Changing a nanobody against SKA complex subunit 1

The target is SKA complex subunit 1: MPFITSDEFNGIPAYMKSRLTYCQINDVIKEINKAVLSKYKILHQPKKSTMSSATRNLYHRFIDEETKDTKGHYFIVEADIKEFTALKIDKRFHVMLNILRHCRRLSEVRGGGLTRYVIT

The starting nanobody, numbered sequentially along its chain: EVQLVESGGGLVQPGGSLRLSCAASGGTSSTDIMGWFRQAPGKEREFVAAIFVHTQTTAYADSVKGRFTISADNSKNTAYLQMNSLKPEDTAVYYCAKFRGPLGADWGQGTLVTVSS

Folding the sequences together gives this model.
């Protein structure tokens, strides 16, 4: 996920930014990118013989979460943010996700009781 | 279609260094992730390093932390793997990858690195 540019940040309506700074939004992008890389590390490791039970459970969860609407795209769910980042899932986090959606950095795909944040 | 061209492999003594390069062509996406994997004879392919090209965010396997450095040149669509303090256990075919999502990747043909006295 690319960083938000200064022009993009200045184009975000003030009511949407909720006093968040340019740096705070881009720090969230850094954390999302870390989560994505952590998922790829697990998905592309050798299977079975080298995985702990916890890692194997994550691997199977990642496989089961893929849908036709997410195929060929990077995506994360809230469980990934909890697993791989220090970010708190609170009101401020959801404000930041809304900004990222406005800037077309991600989209939401809902299905099977799960919201997937597809990186665009 | 993405095409990946790897270079820089060879024979090196223990403690030596090599720099691998991987030039990508054809691909698109502002979310490109490039990485290196390796496969030693008789072993499964294992993760070495990955980089989110646009933000320079990196991840490493524990076995190479502090010895290997991944980097990327956005203007050349090229990823590099600087390998220092090489050990015989680093002997493998090294594959470049460009990821297309959680389950998809394009792979290079591999370049052989042999670490031997």
């Amino acid at each position: 996920m690319p960083f938000i540019t200064s022009d993009e940040f200045n184009g975000i309506p003030a009511y949407m930014k909720s006093r968040l700074t340019y740096c705070q939004i881009n720090d969230v992008i850094k954390e999302i990118n870390k989560a994505v890389l952590s998922k790829y590390k697990i998905l592309h490791q050798p299977k079975k013989s080298t995985m702990s039970s916890a890692t194997r459970n994550l691997y199977h969860r990642f496989i089961d979460e893929e849908t036709k609407d997410t195929k060929g795209h990077y995506f994360i769910v809230e469980a990934d943010i909890k697993e791989f980042t220090a970010l708190k899932i609170d009101k401020r986090f959801h404000v930041m996700l809304n900004i990222l959606r406005h800037c077309r950095r991600l989209s939401e795909v809902r299905g099977g009781g799960l919201t997937r944040y597809v990186i665009t | 279609e993405v095409q990946l061209v790897e270079s820089g492999g060879g024979l090196v003594q223990p403690g030596g260094s090599l720099r691998l390069s991987c030039a990508a062509s054809g691909g698109t996406s502002s979310t490109d992730i490039m990485g290196w994997f390796r496969q030693a004879p008789g072993k499964e392919r294992e993760f070495v390093a990955a980089i989110f090209v646009h933000t320079q965010t990196t991840a490493y396997a524990d076995s190479v932390k502090g010895r290997f450095t991944i980097s990327a040149d956005n203007s050349k669509n090229t990823a590099y793997l600087q390998m220092n303090s090489l050990k015989p256990e680093d002997t493998a075919v090294y594959y470049c990858a460009k990821f297309r999502g959680p389950l998809g990747a394009d792979w290079g043909q591999g370049t052989l690195v042999t670490v031997s006295s």

All structures and effects described here are computed predictions about the binding interface, not measurements.

Q: What happens if the binder's glycine 101, in CDR3, changes to phenylalanine?

A: Predicted affinity falls, and the starting design remains the incumbent. Gly101 makes a backbone hydrogen bond to the target's Tyr40. There may be no room here for a ring, but the candidate cannot be placed reliably, so its contacts are unknown.

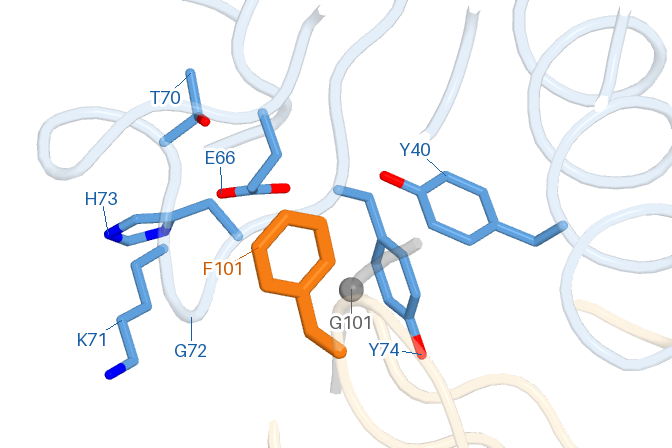
Glycine 101 to phenylalanine near the target's Tyr40 and Tyr74, with the old side chain gray, the new one orange and target residues blue. These views use one predicted model apiece and draw its polar contacts as dashes; only those that persist from model to model count as bonds in the text.

Q: What about threonine 57 to aspartate, in CDR2?

A: Predicted affinity holds steady, so the incumbent stays. Thr57 rests against the target's Lys34 and Leu37, whereas aspartate touches and hydrogen-bonds to its Asn33. The trade appears to be even.

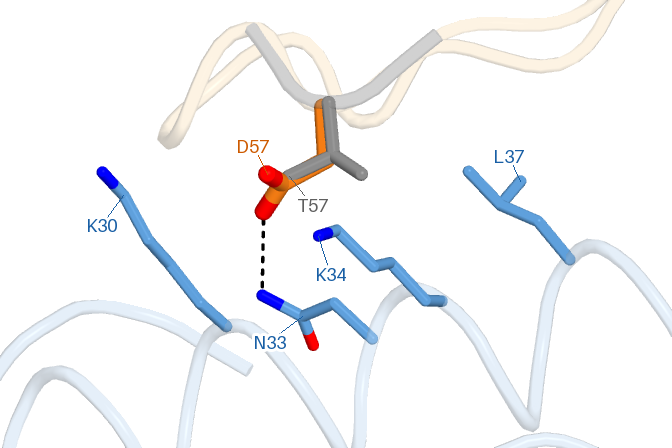
Threonine 57 to aspartate, with the target's Asn33, Lys34 and Leu37.

Q: How does threonine 31 to asparagine, in CDR1, fare?

A: Predicted affinity rises, and this candidate becomes the incumbent. Threonine lies against the target's Tyr74 and Ile119. Asparagine instead hydrogen-bonds to the backbone of Met1 and Thr120, the two ends of the target chain, which its longer polar side chain probably reaches more easily.

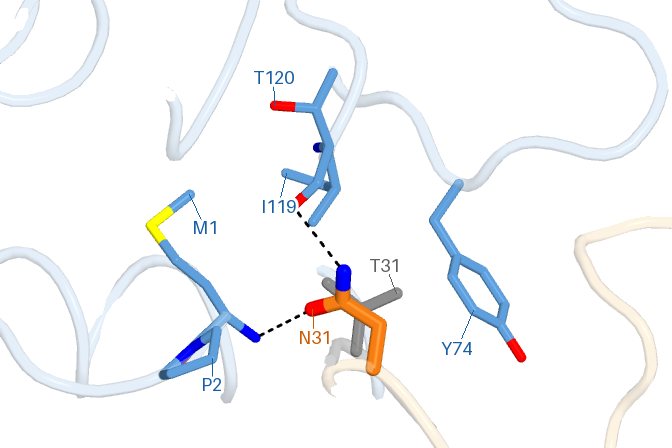
Threonine 31 to asparagine, with the target's Met1, Tyr74, Ile119 and Thr120.

Q: Next door, what does serine 30 to arginine do?

A: Predicted affinity rises again, and the change is kept. Arginine retains serine's contact with the target's Pro2 and adds hydrogen bonds to the backbone of its Arg104 and Thr120, while the binder's Asn31 settles against Ile119. These gains seem to outweigh the like charge of the target's Arg105 nearby.

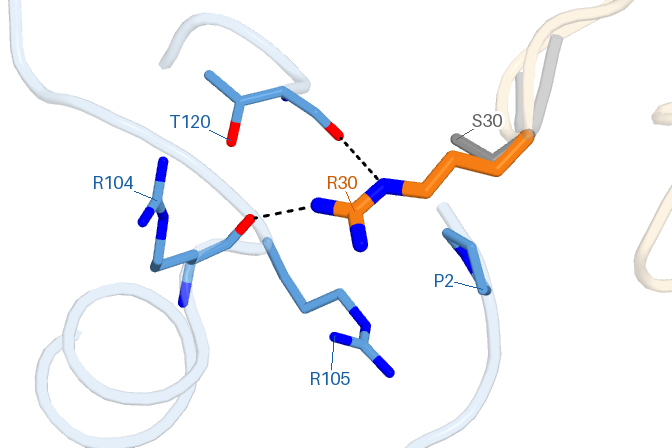
Serine 30 to arginine, with the target's Pro2, Arg104, Arg105 and Thr120.

Q: And threonine 57 to arginine?

A: Predicted affinity falls sharply, and the change is dropped. Thr57 sits against the target's Asn33, Lys34 and Leu37, but the model finds no trustworthy placement for the candidate. A long, positive side chain may be unwelcome beside the target's Lys30 and Lys34, though that is only an inference.

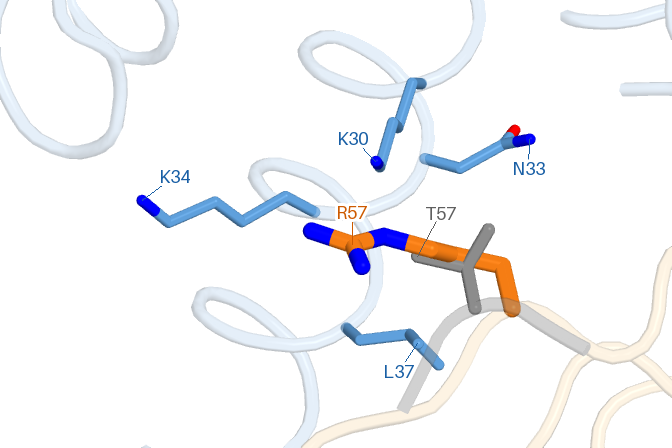
Threonine 57 to arginine, with the target's Lys30, Asn33, Lys34 and Leu37.

Q: In CDR3, what comes of arginine 100 to tyrosine?

A: The candidate's predicted affinity falls, so Arg100 stays. Both side chains only graze the target's Gly72 and Tyr74, and elsewhere the binder's Thr57 loses touch with Lys34. These contacts do little to explain the result.

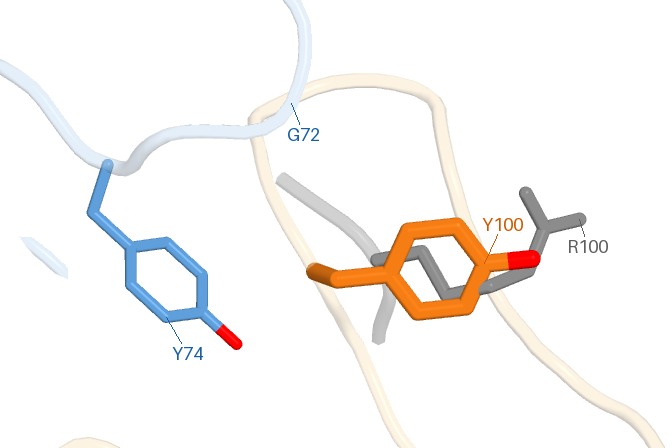
Arginine 100 to tyrosine, with the target's Gly72 and Tyr74.

Q: What about arginine 100 to phenylalanine?

A: Here too predicted affinity falls, and the incumbent stands. The ring hardly meets the target's Gly72 and Tyr74, although the binder's Arg45 gains a contact with Pro46. Both aromatics remove a flexible, positive side chain without finding a surface to cover, which may be the cost.

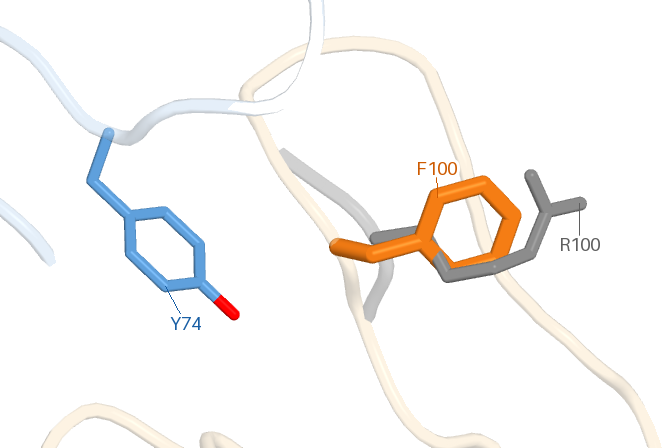
Arginine 100 to phenylalanine, with the target's Tyr74.

Q: What happens when threonine 57 to aspartate is paired with threonine 58 to alanine?

A: Predicted affinity rises, and both changes are carried forward. Asp57 gives up the target's Lys34 and Leu37 and hydrogen-bonds to Asn33, while the binder's Thr55 loses its own bond to that residue. Position 58 only brushes the target's Leu37, before and after. Aspartate alone made no difference in an earlier design, but alanine is never tested alone, so the credit belongs to the pair.

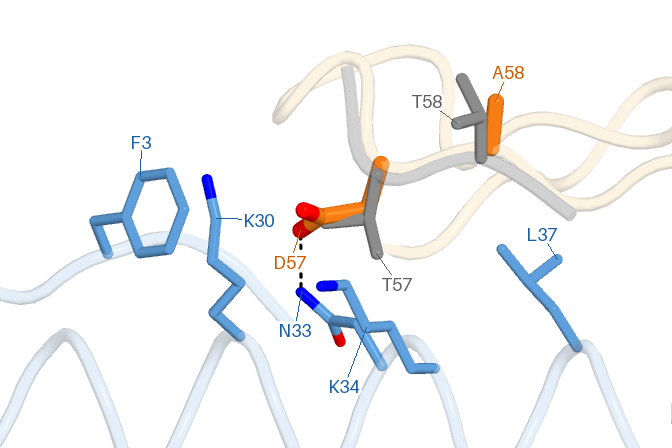
Threonine 57 to aspartate and threonine 58 to alanine, with the target's Asn33, Lys34 and Leu37.

Q: How does alanine 105 to proline, in CDR3, fare?

A: A rise in predicted affinity makes this the incumbent. Alanine has no lasting contact with the target, whereas proline sits against its His44. The binder's Pro102 also gains the target's Glu66, while Leu103 leaves Leu43 and Ile63. Proline's rigid ring may both supply a contact surface and steady the loop.

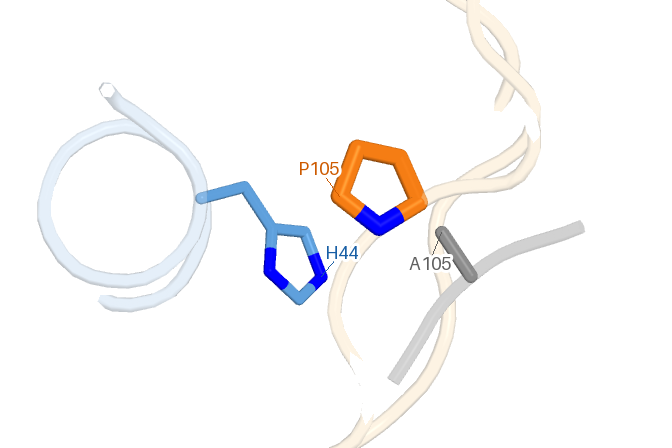
Alanine 105 to proline, with the target's His44.

Q: Back in CDR1, what does arginine 30 to tryptophan do?

A: Predicted affinity falls steeply, so Arg30 is retained. Tryptophan lies against the target's Pro2, Arg105 and Thr120, but the hydrogen bonds to the Arg104 and Thr120 backbone disappear, and the binder's Asn31 loses contact with Tyr74. Bulk seems a poor substitute for those bonds.

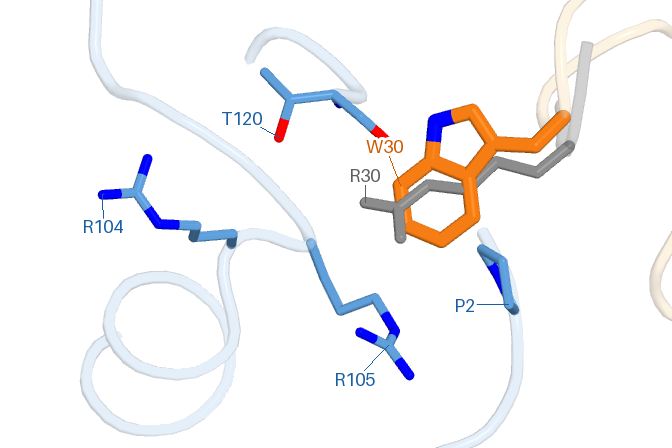
Arginine 30 to tryptophan, with the target's Pro2, Arg104, Arg105 and Thr120.

Q: And proline 105 to arginine?

A: Predicted affinity falls, and proline stays. Arginine keeps the contact with the target's His44 and adds a hydrogen bond to it, and the binder's Asp57 gains a salt bridge to Lys30. However, the binder's Arg45 and Pro102 lose the target's Pro46 and Glu66, respectively. Proline's rigidity may be worth more than the added polar contacts.

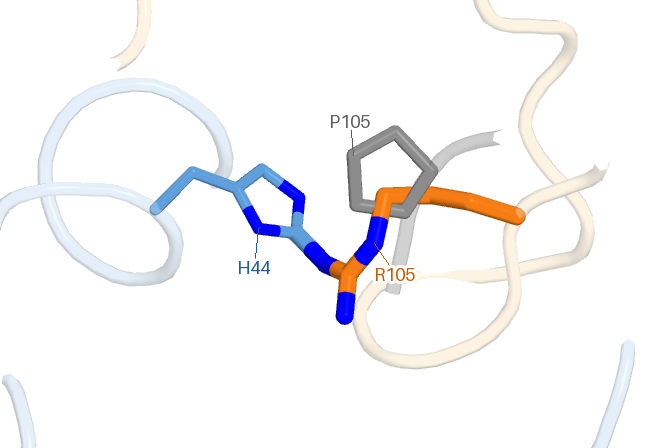
Proline 105 to arginine, with the target's His44.

Q: In CDR2, what comes of phenylalanine 52 to valine?

A: The change is set aside because predicted affinity falls. Phenylalanine spans Asn33, Val36 and Leu37 on a target helix, while valine misses Val36. The binder's Thr55 regains its hydrogen bond to Asn33, but that apparently cannot replace the ring's hydrophobic coverage.

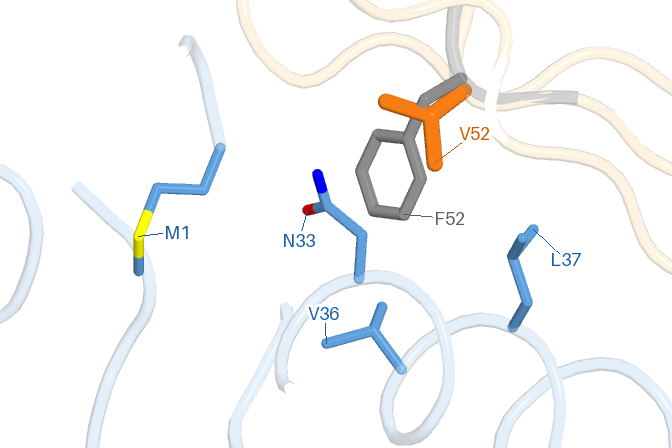
Phenylalanine 52 to valine, with the target's Asn33, Val36 and Leu37.

Q: What about arginine 100 to lysine?

A: Predicted affinity is essentially unchanged, and the incumbent stays. Arg100 now has a backbone hydrogen bond to the target's His44. Lysine only skims His44 and Tyr74, while the binder's Leu103 picks up Lys71. Set beside the two aromatics, this suggests that a flexible, positive side chain suits the position.

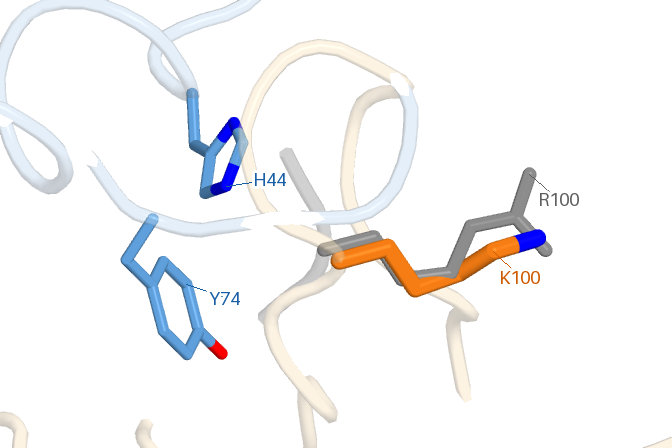
Arginine 100 to lysine, with the target's His44 and Tyr74.

Q: What happens if arginine 30 goes back to serine?

A: Predicted affinity falls, so arginine remains. Serine still touches the target's Pro2 but is too short to bond to the Arg104 and Thr120 backbone. Relief from the like charge of the target's Arg105 does not appear to compensate.

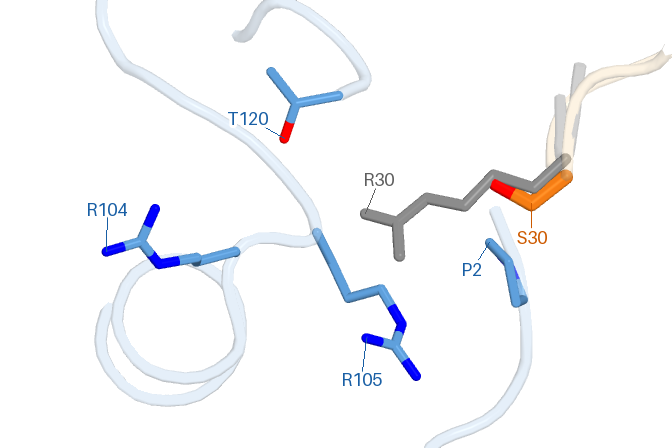
Arginine 30 to serine, with the target's Pro2, Arg104, Arg105 and Thr120.

Q: How does proline 102 to glycine, in CDR3, fare?

A: Predicted affinity rises, giving a new incumbent. Proline rests on the target's Glu66, whereas glycine makes only glancing contact with Tyr40, Leu43, Glu66 and His73. Elsewhere, the binder's Leu103 gains the target's Lys71 and Gly72, and Phe47 gains Gln45, though Asn31 loses Tyr74. A more flexible backbone may let the neighboring residues settle better.

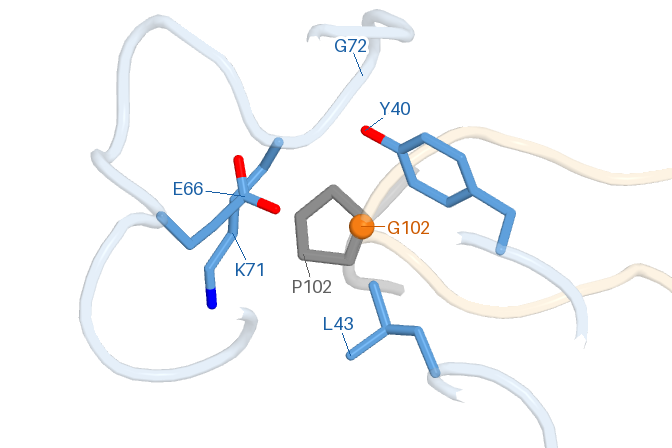
Proline 102 to glycine, with the target's Tyr40, Leu43, Glu66, Lys71 and Gly72.

Q: What does aspartate 57 to asparagine do?

A: Predicted affinity stays about level, and Asp57 is kept. Both residues touch and hydrogen-bond to the target's Asn33, so a compact polar group seems sufficient, with or without a negative charge.

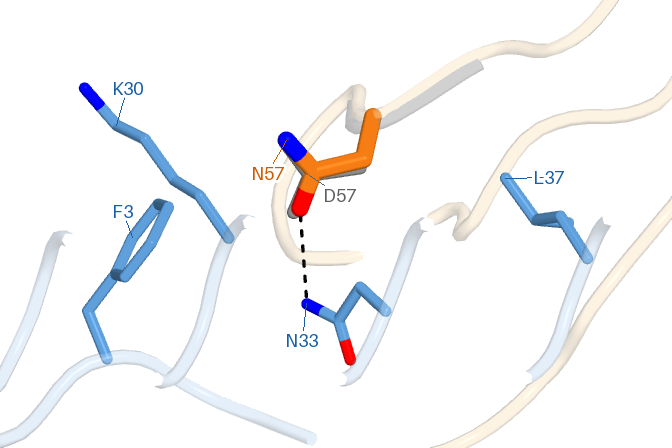
Aspartate 57 to asparagine, with the target's Lys30, Asn33 and Leu37.

Q: And glycine 101 to arginine?

A: There is a large fall in predicted affinity, and glycine stays. Gly101's backbone hydrogen bond, by now to the target's His44, gives way to one with the Gly72 backbone. Arginine lies along the target's Gly72, His73 and Tyr74, and the binder's Leu103 loses Gly72. As with phenylalanine, a large side chain probably disturbs how the loop sits.

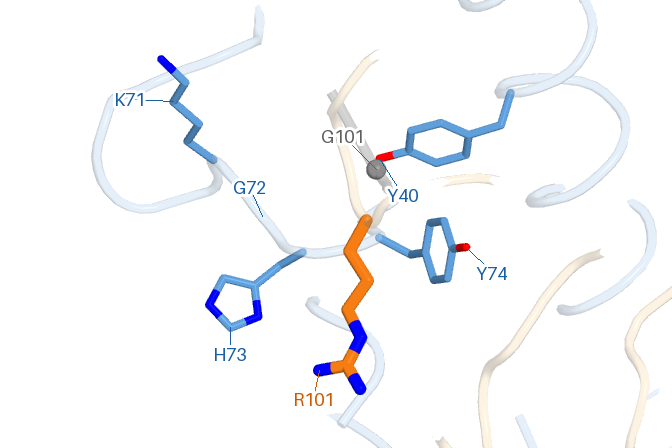
Glycine 101 to arginine, with the target's Tyr40, Gly72, His73 and Tyr74.

The best design overall is the incumbent left by proline 102 to glycine. It carries Arg30, Asn31, Asp57, Ala58, Gly102 and Pro105, its interface is modelled with confidence, and its predicted affinity is far above the starting design's.

Its sequence is: EVQLVESGGGLVQPGGSLRLSCAASGGTSRNDIMGWFRQAPGKEREFVAAIFVHTQDAAYADSVKGRFTISADNSKNTAYLQMNSLKPEDTAVYYCAKFRGGLGPDWGQGTLVTVSS

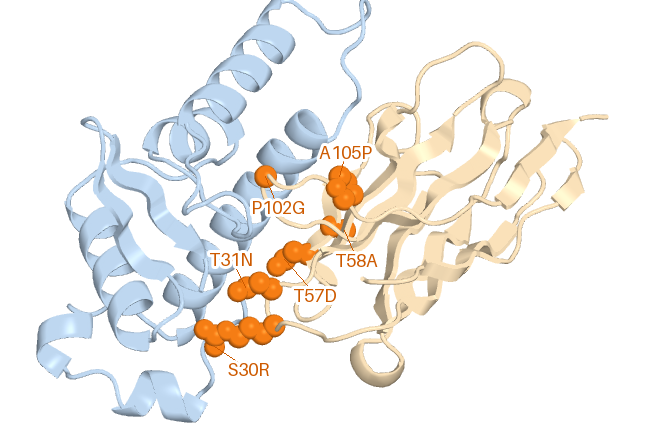
The final complex, with the target pale blue, the binder pale orange and side chains that differ from the start as orange spheres.

So what does this target want from a binder? In CDR1, the predictions favor polar side chains that reach the target's backbone: arginine at 30 for Arg104 and Thr120, and asparagine at 31 for Met1 and Thr120. In CDR2, they favor a large hydrophobic ring at 52, over the target's Val36 and Leu37, and a compact polar residue at 57 beside Asn33, with the gain there seen only when aspartate comes with alanine at 58.

In CDR3, they favor arginine or lysine at 100, glycine at 101 and 102, and proline at 105 against the target's His44. The binder's Ile33, Phe37, Phe47 and Phe99 also carry the interface, covering the target's Leu37, Tyr40, Lys41, His44 and Tyr74, though none was varied. The predictions argue against tryptophan or serine at 30, valine at 52, arginine at 57 or 105, aromatics at 100 and large side chains at 101.